# Swapping side chains on a minibinder for a CDGSH protein

The surface covered by this binder ran across several strands of a bacterial CDGSH iron-sulfur domain-containing protein. It included hydrophobic side chains on those strands, a neighbouring loop bearing positive charges, and the C-terminal tail.

Target sequence: MANEVTAREDGPYLVPGTATYTDADGNEQTTSGSMMALCRCGQSSNKPFCDGTHRKVDFKAPAITLKLNEA

The 84-residue minibinder met this surface mainly with four strands of its own.

Starting binder: GIPPPRVYPLRVNSSLGLSEYYVVDITIPDKNGKEREIFFLYRKNKDGSIQLLFEDYHEPNFKISKEELERYRRIAEEVIRLLQ

Folding the sequences together gives this model.
């Protein structure tokens, strides 16, 4: 399957892959698993990552899936 | 004025190889002084261009004109260009 990035209904963006990033303390971190959930609702305490807050604030947004070509 | 945008670069390793994503978070107060977030998700292509994948703002009462949204999109792209 081609790589897909999904915005979940009422939820986060889902990006396939493992990400390396620099945290707020300046330390390099790597996400676990094969999928990242990114904040869409604006209220995560762990931006840019989803922490489930979208459910608490009753966030509403449509589901959208994009099929990505190779970069 | 608005706070400086926050940019979160993510180096992503996937079945398509290594790629760079950028989450750009722009905070805007509404007319009642409550702050709202506009998020942009970009992916950088191999040719160096950036591709907007998603732009989202939430809150039923948060209204933004087409021209204002375009202005924020240009700000997001400028911040990403400065990282490169």
């Amino acid at each position: 399957m081609a790589n897909e990035v999904t915005a979940r209904e009422d939820g986060p963006y889902l990006v396939p892959g493992t990400a390396t990033y620099t945290d707020a303390d300046g330390n390099e971190q790597t996400t676990s698993g094969s999928m990242m959930a990114l904040c869409r609702c604006g209220q995560s305490s762990n931006k840019p990552f989803c922490d489930g807050t979208h459910r608490k604030v009753d966030f509403k947004a449509p589901a959208i899936t994009l099929k990505l070509n190779e970069a | 004025g608005i706070p400086p945008p926050r940019v979160y670069p993510l180096r992503v390793n996937s079945s398509l190889g290594l790629s760079e994503y950028y989450v750009v978070d722009i905070t805007i107060p509404d007319k009642n002084g409550k702050e709202r977030e506009i998020f942009f998700l970009y992916r950088k292509n191999k040719d160096g261009s950036i591709q907007l994948l998603f732009e989202d703002y939430h809150e039923p009462n948060f209204k933004i004109s087409k021209e204002e949204l375009e202005r924020y999109r240009r700000i997001a792209e400028e911040v990403i260009r400065l990282l490169q």

Structures and outcomes alike were computed rather than measured, with each effect judged by comparing predicted interfaces. Every mutant was made from, and compared with, the best design so far, called the reference.

## Tyr21Arg + Glu37Met + Glu59Arg

Tyr21Arg + Glu37Met + Glu59Arg was predicted to be very helpful, and the mutant became the reference. Binder loop residue 59, previously without a steady partner, now hydrogen-bonded to the backbone of target Arg40, despite their like charges, and lay against target Phe59. On strand 3, Met37 kept target Gly42 and added Arg40, while on strand 2, Arg21 only grazed target Val15, where tyrosine had rested. The binder also shifted, so no single swap could take the credit.

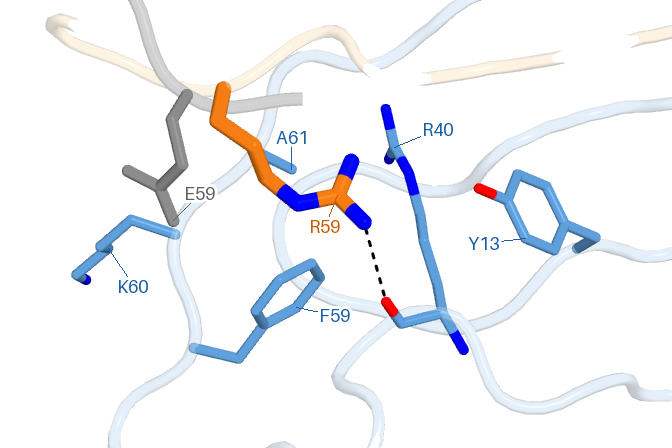
Glu59Arg near target Arg40 and Phe59, with the old binder laid onto the new pose (old side chain gray, new orange, target blue). Only one of the repeated predictions is pictured each time, with dashes for its possible hydrogen bonds; some don't hold up in repeat predictions, and the text doesn't count them.

## Arg11His + Asn13Thr + His58Tyr

The prediction for Arg11His + Asn13Thr + His58Tyr was harmful. Both strand 1 positions kept their backbone hydrogen bonds, but His11 lost arginine's salt bridge to target Glu28. Loop residue 58 traded target Ile64 for Ala61, and binder Arg59 lost its bond to target Arg40. Either polar loss may have mattered.

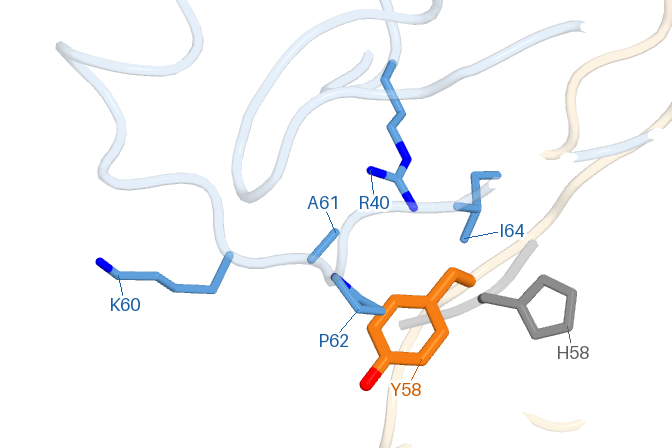
His58Tyr beside target Ala61, Pro62 and Ile64.

## Phe54Trp + Asp56Phe + His58Met

Together, Phe54Trp + Asp56Phe + His58Met were predicted to be very harmful. On strand 4, Trp54 lost target Val5, Tyr13 and Val15. Phe56 took over those partners but could not reproduce aspartate's hydrogen bond to target Tyr13 or salt bridge to Arg40, and Met58 moved to the target's Arg40 loop. Hydrophobic contact seemed a poor substitute for the polar links.

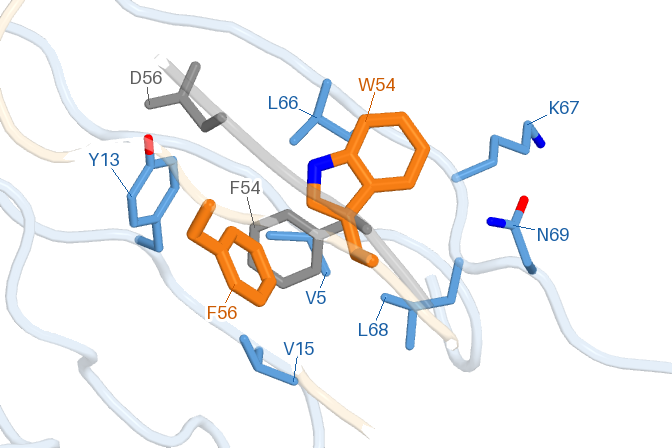
Phe54Trp and Asp56Phe with target Val5, Tyr13, Val15 and Leu66.

## Asn13Ile + Phe54Tyr + Asp56Gly

Asn13Ile + Phe54Tyr + Asp56Gly was also predicted to be very harmful. Ile13 preserved the backbone bond to target Thr18, but Tyr54 retained only Leu66 of the target's hydrophobic patch. Gly56, lacking a side chain, gave up the links to target Tyr13 and Arg40, making strand 4 the likely source of trouble.

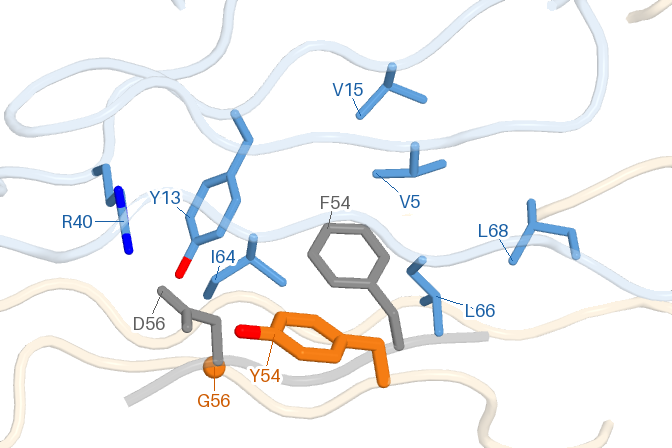
Phe54Tyr and Asp56Gly near target Tyr13, Arg40 and Leu66.

## Arg21Leu + Met37Glu + Arg59Gln

Arg21Leu + Met37Glu + Arg59Gln came out as strongly harmful in the prediction. Leu21 reached target Val15 and Glu37 formed a salt bridge with target Lys47, but positions 37 and 59 both let go of target Arg40. Gln59 also left target Phe59, and the binder shifted. The new salt bridge apparently could not offset these changes.

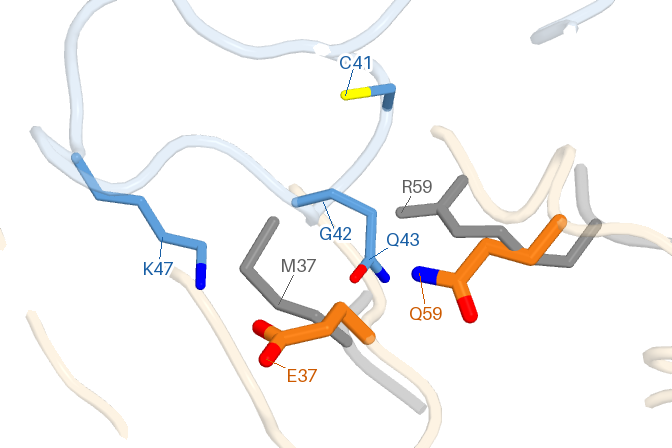
Arg59Gln and Met37Glu near target Gly42, Gln43 and Lys47, with the old binder laid onto the new pose.

## Arg11Tyr

On its own, Arg11Tyr was predicted to be harmful. Strand 1 kept its backbone bond to target Thr20, but lost the packing against that residue and the salt bridge to target Glu28. This suggested that arginine's reach and charge added something to the strand pairing.

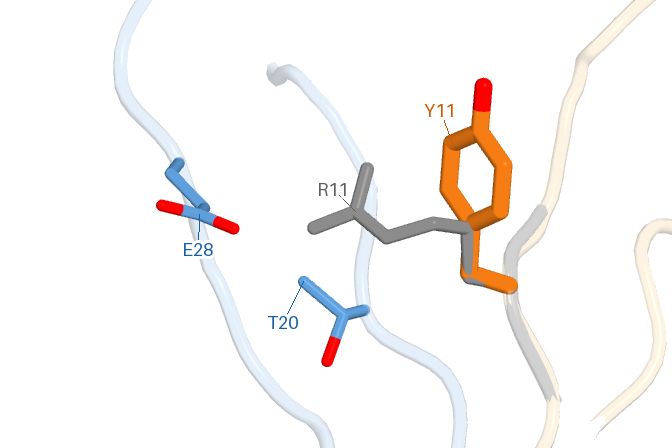
Arg11Tyr beside target Thr20 and Glu28.

## Tyr8Trp + Pro9Trp + Leu52Trp

The mutant Tyr8Trp + Pro9Trp + Leu52Trp was predicted to be very harmful. On strand 1, Trp8 met target Lys47 and Pro48 as tyrosine had, and Trp9 merely brushed the surface. On strand 4, residues 52 and 53 lost their backbone bonds to target Asn69, so the added bulk may have disturbed pairing with the tail.

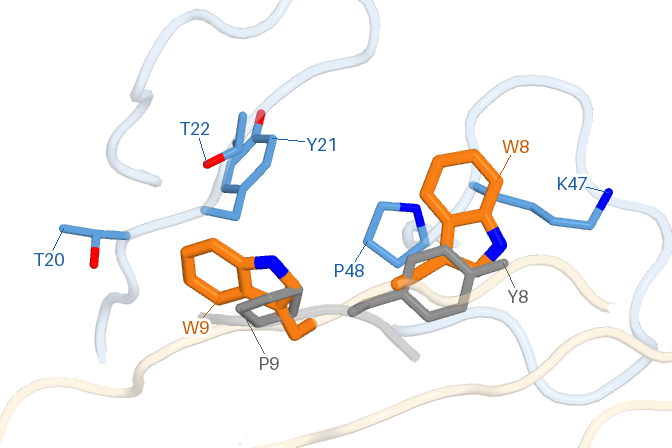
Tyr8Trp and Pro9Trp with target Tyr21, Lys47 and Pro48.

## Phe54Met

Phe54Met was predicted to be helpful and was carried into the reference. Methionine kept target Val5, Tyr13, Leu66 and Leu68, dropping Val15, while binder Leu16 gained target Ala2 and Asn3. A flexible, nonpolar chain may have fitted this patch more comfortably than a rigid ring.

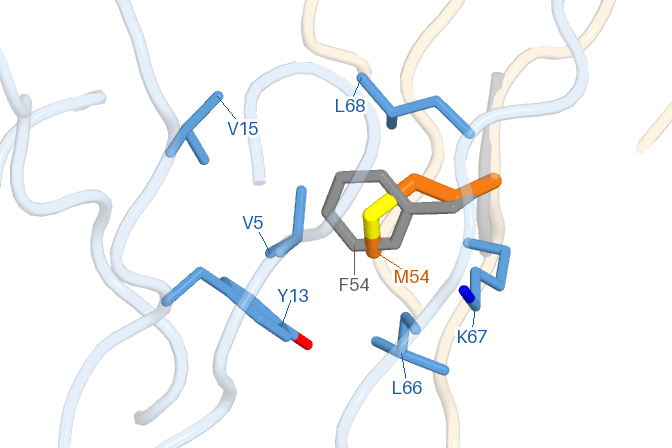
Phe54Met among target Val5, Tyr13, Leu66 and Leu68.

## Glu55Asp

Glu55Asp was predicted to be harmless, leaving the reference unchanged. Either acid at this strand 4 position only skimmed target Leu66, so shortening it probably had little to disrupt.

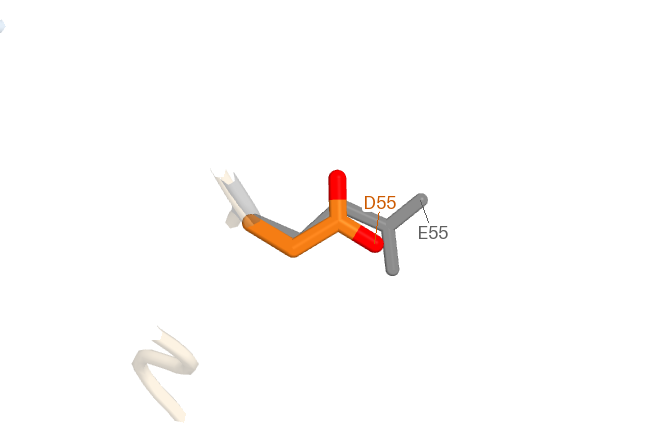
Glu55Asp, with no target residue close enough to draw.

## Tyr8Met + Met37Asp + Leu53Tyr

A strongly harmful effect was predicted for Tyr8Met + Met37Asp + Leu53Tyr. Met8 kept tyrosine's partners, but the shorter Asp37 lost target Arg40. Tyr53 settled against target Val5 and Leu68 while losing its backbone bond to Asn69, and binder Arg43 lost its salt bridge to target Glu70. Disturbing the tail was again a plausible cost.

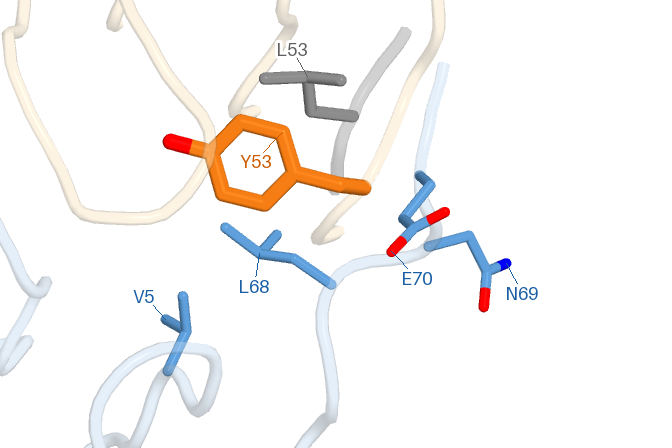
Leu53Tyr near target Val5, Leu68 and Asn69.

## Ser14Trp

Ser14Trp was predicted to be very harmful. The small loop serine had hardly met the target, whereas tryptophan hydrogen-bonded to target Asn3 and pressed against Val5, Val15, Pro16 and Leu68. However, the binder shifted and its Arg11 lost the salt bridge to target Glu28. Making room for the ring seemingly cost more than the new contacts returned.

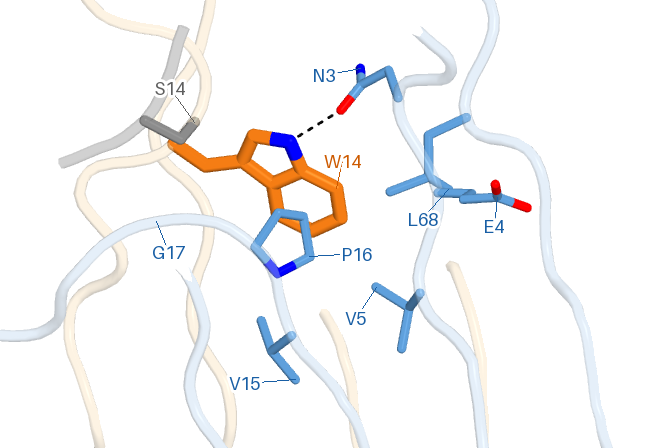
Ser14Trp with target Asn3, Val5, Val15 and Pro16.

## Met54Tyr

The single swap Met54Tyr was predicted to be very harmful. Tyrosine still touched target Val5, Tyr13 and Leu66 but lost Leu68, and neighbouring binder Leu53 lost its backbone bond to target Asn69. A rigid ring with a polar tip probably suited this greasy patch poorly.

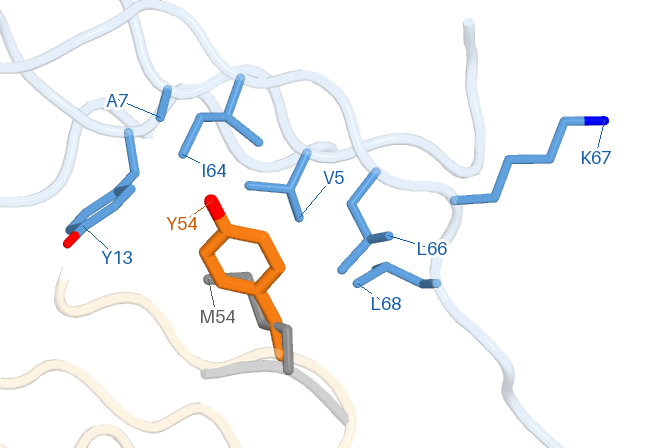
Met54Tyr among target Val5, Tyr13, Leu66 and Leu68.

## Pro60Asp

Pro60Asp was harmless in the prediction and was not kept. This loop position lost target Lys60, but binder His58 gained a hydrogen bond to that residue's backbone, perhaps compensating. Binder Asp56 also lost its salt bridge to target Arg40, suggesting that this link was not indispensable.

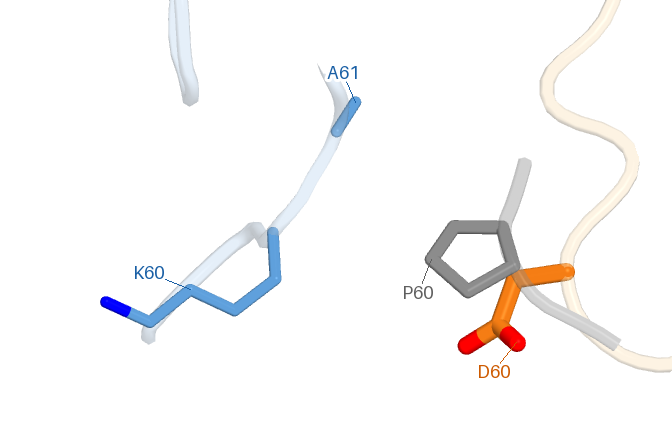
Pro60Asp beside target Lys60 and Ala61.

## Leu41Phe

Leu41Phe was predicted to be harmless, and the reference stood. On strand 3, leucine had just grazed target Leu68, while phenylalanine rested on both Val15 and Leu68. The contacts did not explain why the extra packing brought no gain.

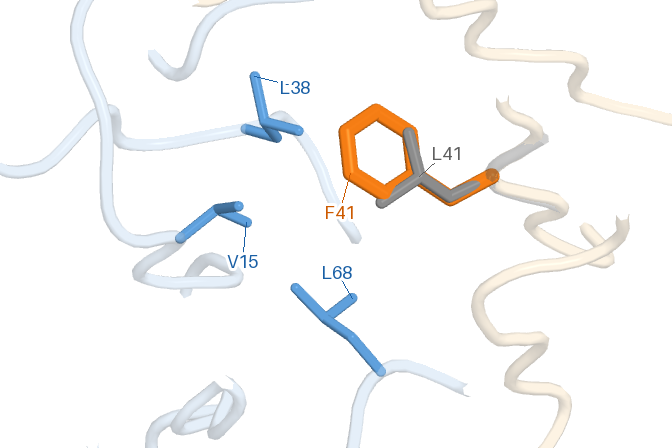
Leu41Phe near target Val15, Leu38 and Leu68.

## Leu16Phe + Arg43Tyr + Arg59Val

For Leu16Phe + Arg43Tyr + Arg59Val, the predicted effect was very harmful. Target Glu70 lost both its contact with binder loop residue 16 and its salt bridge to residue 43 on strand 3. Val59 still touched target Phe59, but its side chain could not hydrogen-bond to target Arg40. These losses may have added up.

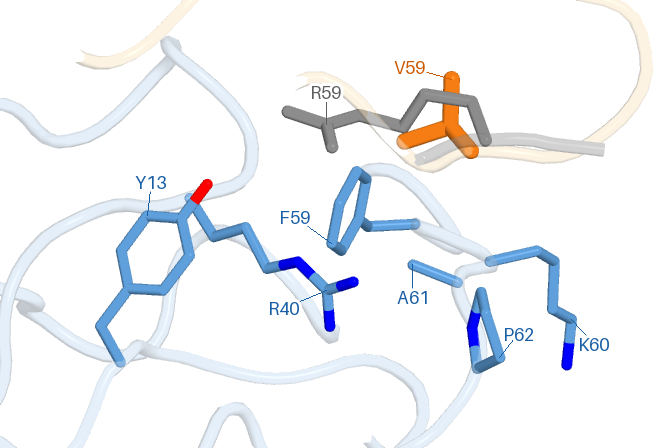
Arg59Val with target Arg40 and Phe59.

## Met37Pro + Leu53Ile + Arg73Lys

Met37Pro + Leu53Ile + Arg73Lys was predicted to be harmful. Ile53 kept the backbone bond to target Asn69 and added packing, while helix residue 73 still had no steady target contact. Pro37 exchanged target Arg40 for Cys41. Proline often fits strands badly, making it a suspect, though it was never tested alone.

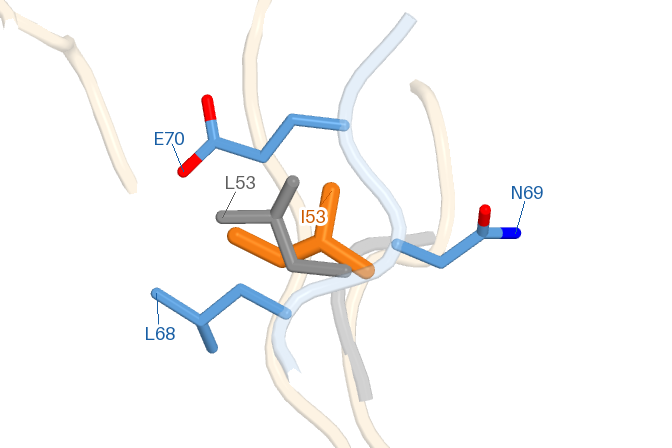
Leu53Ile beside target Leu68, Asn69 and Glu70.

## Leu41Met

Leu41Met was predicted to be harmless and was not adopted. Methionine reached target Val15, while binder Val23 lost target Pro48. Position 41 appeared to tolerate several hydrophobic shapes.

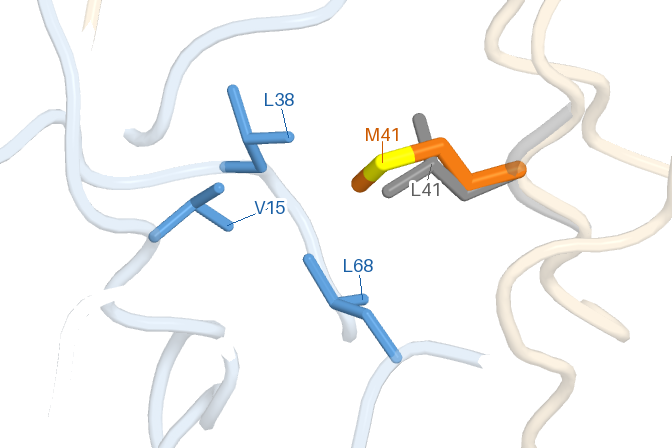
Leu41Met near target Val15, Leu38 and Leu68.

## Tyr21Arg + Glu37Met + Phe54Met + Glu59Arg

The best design overall carried Tyr21Arg + Glu37Met + Phe54Met + Glu59Arg. Its interface was confidently predicted and ranked far above that of the starting binder.

Final binder: GIPPPRVYPLRVNSSLGLSERYVVDITIPDKNGKERMIFFLYRKNKDGSIQLLMEDYHRPNFKISKEELERYRRIAEEVIRLLQ

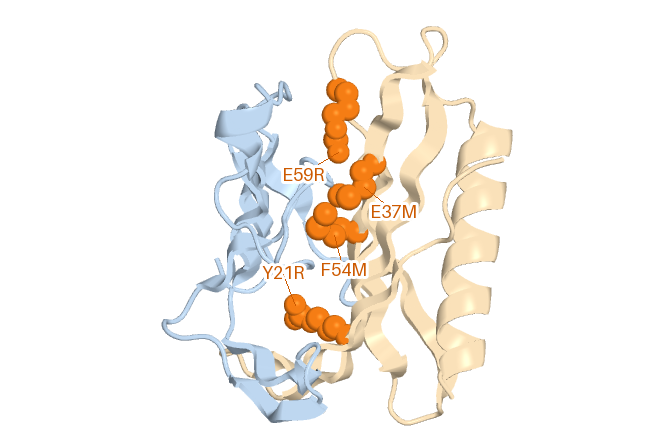
The final complex, with the target pale blue, the binder pale orange and the changed side chains as orange spheres.

## What this target wanted

At the hydrophobic patch of target Val5, Tyr13, Leu66 and Leu68, the predictions favored a flexible, nonpolar side chain at binder position 54. Methionine beat phenylalanine and did far better than tyrosine.

They also favored backbone pairing on both sides of the interface: binder residues 11 and 13 with target Thr20 and Thr18, and binder residues 52 and 53 with target Asn69. Arginine at position 11, reaching target Glu28, outperformed tyrosine.

Other preferences rested on combined swaps and were less certain. These were binder Met37 and Arg59 against target Arg40, binder Asp56 hydrogen-bonding to target Tyr13, and binder Arg43 pairing with target Glu70. Binder positions 41, 55 and 60 tolerated the swaps tried.

The predictions disfavored tryptophan at binder position 14, along with mutants that put new aromatic rings on strand 4 or acids at position 37. Extra contact generally failed to pay when it came at the expense of the existing strand pairing and polar links.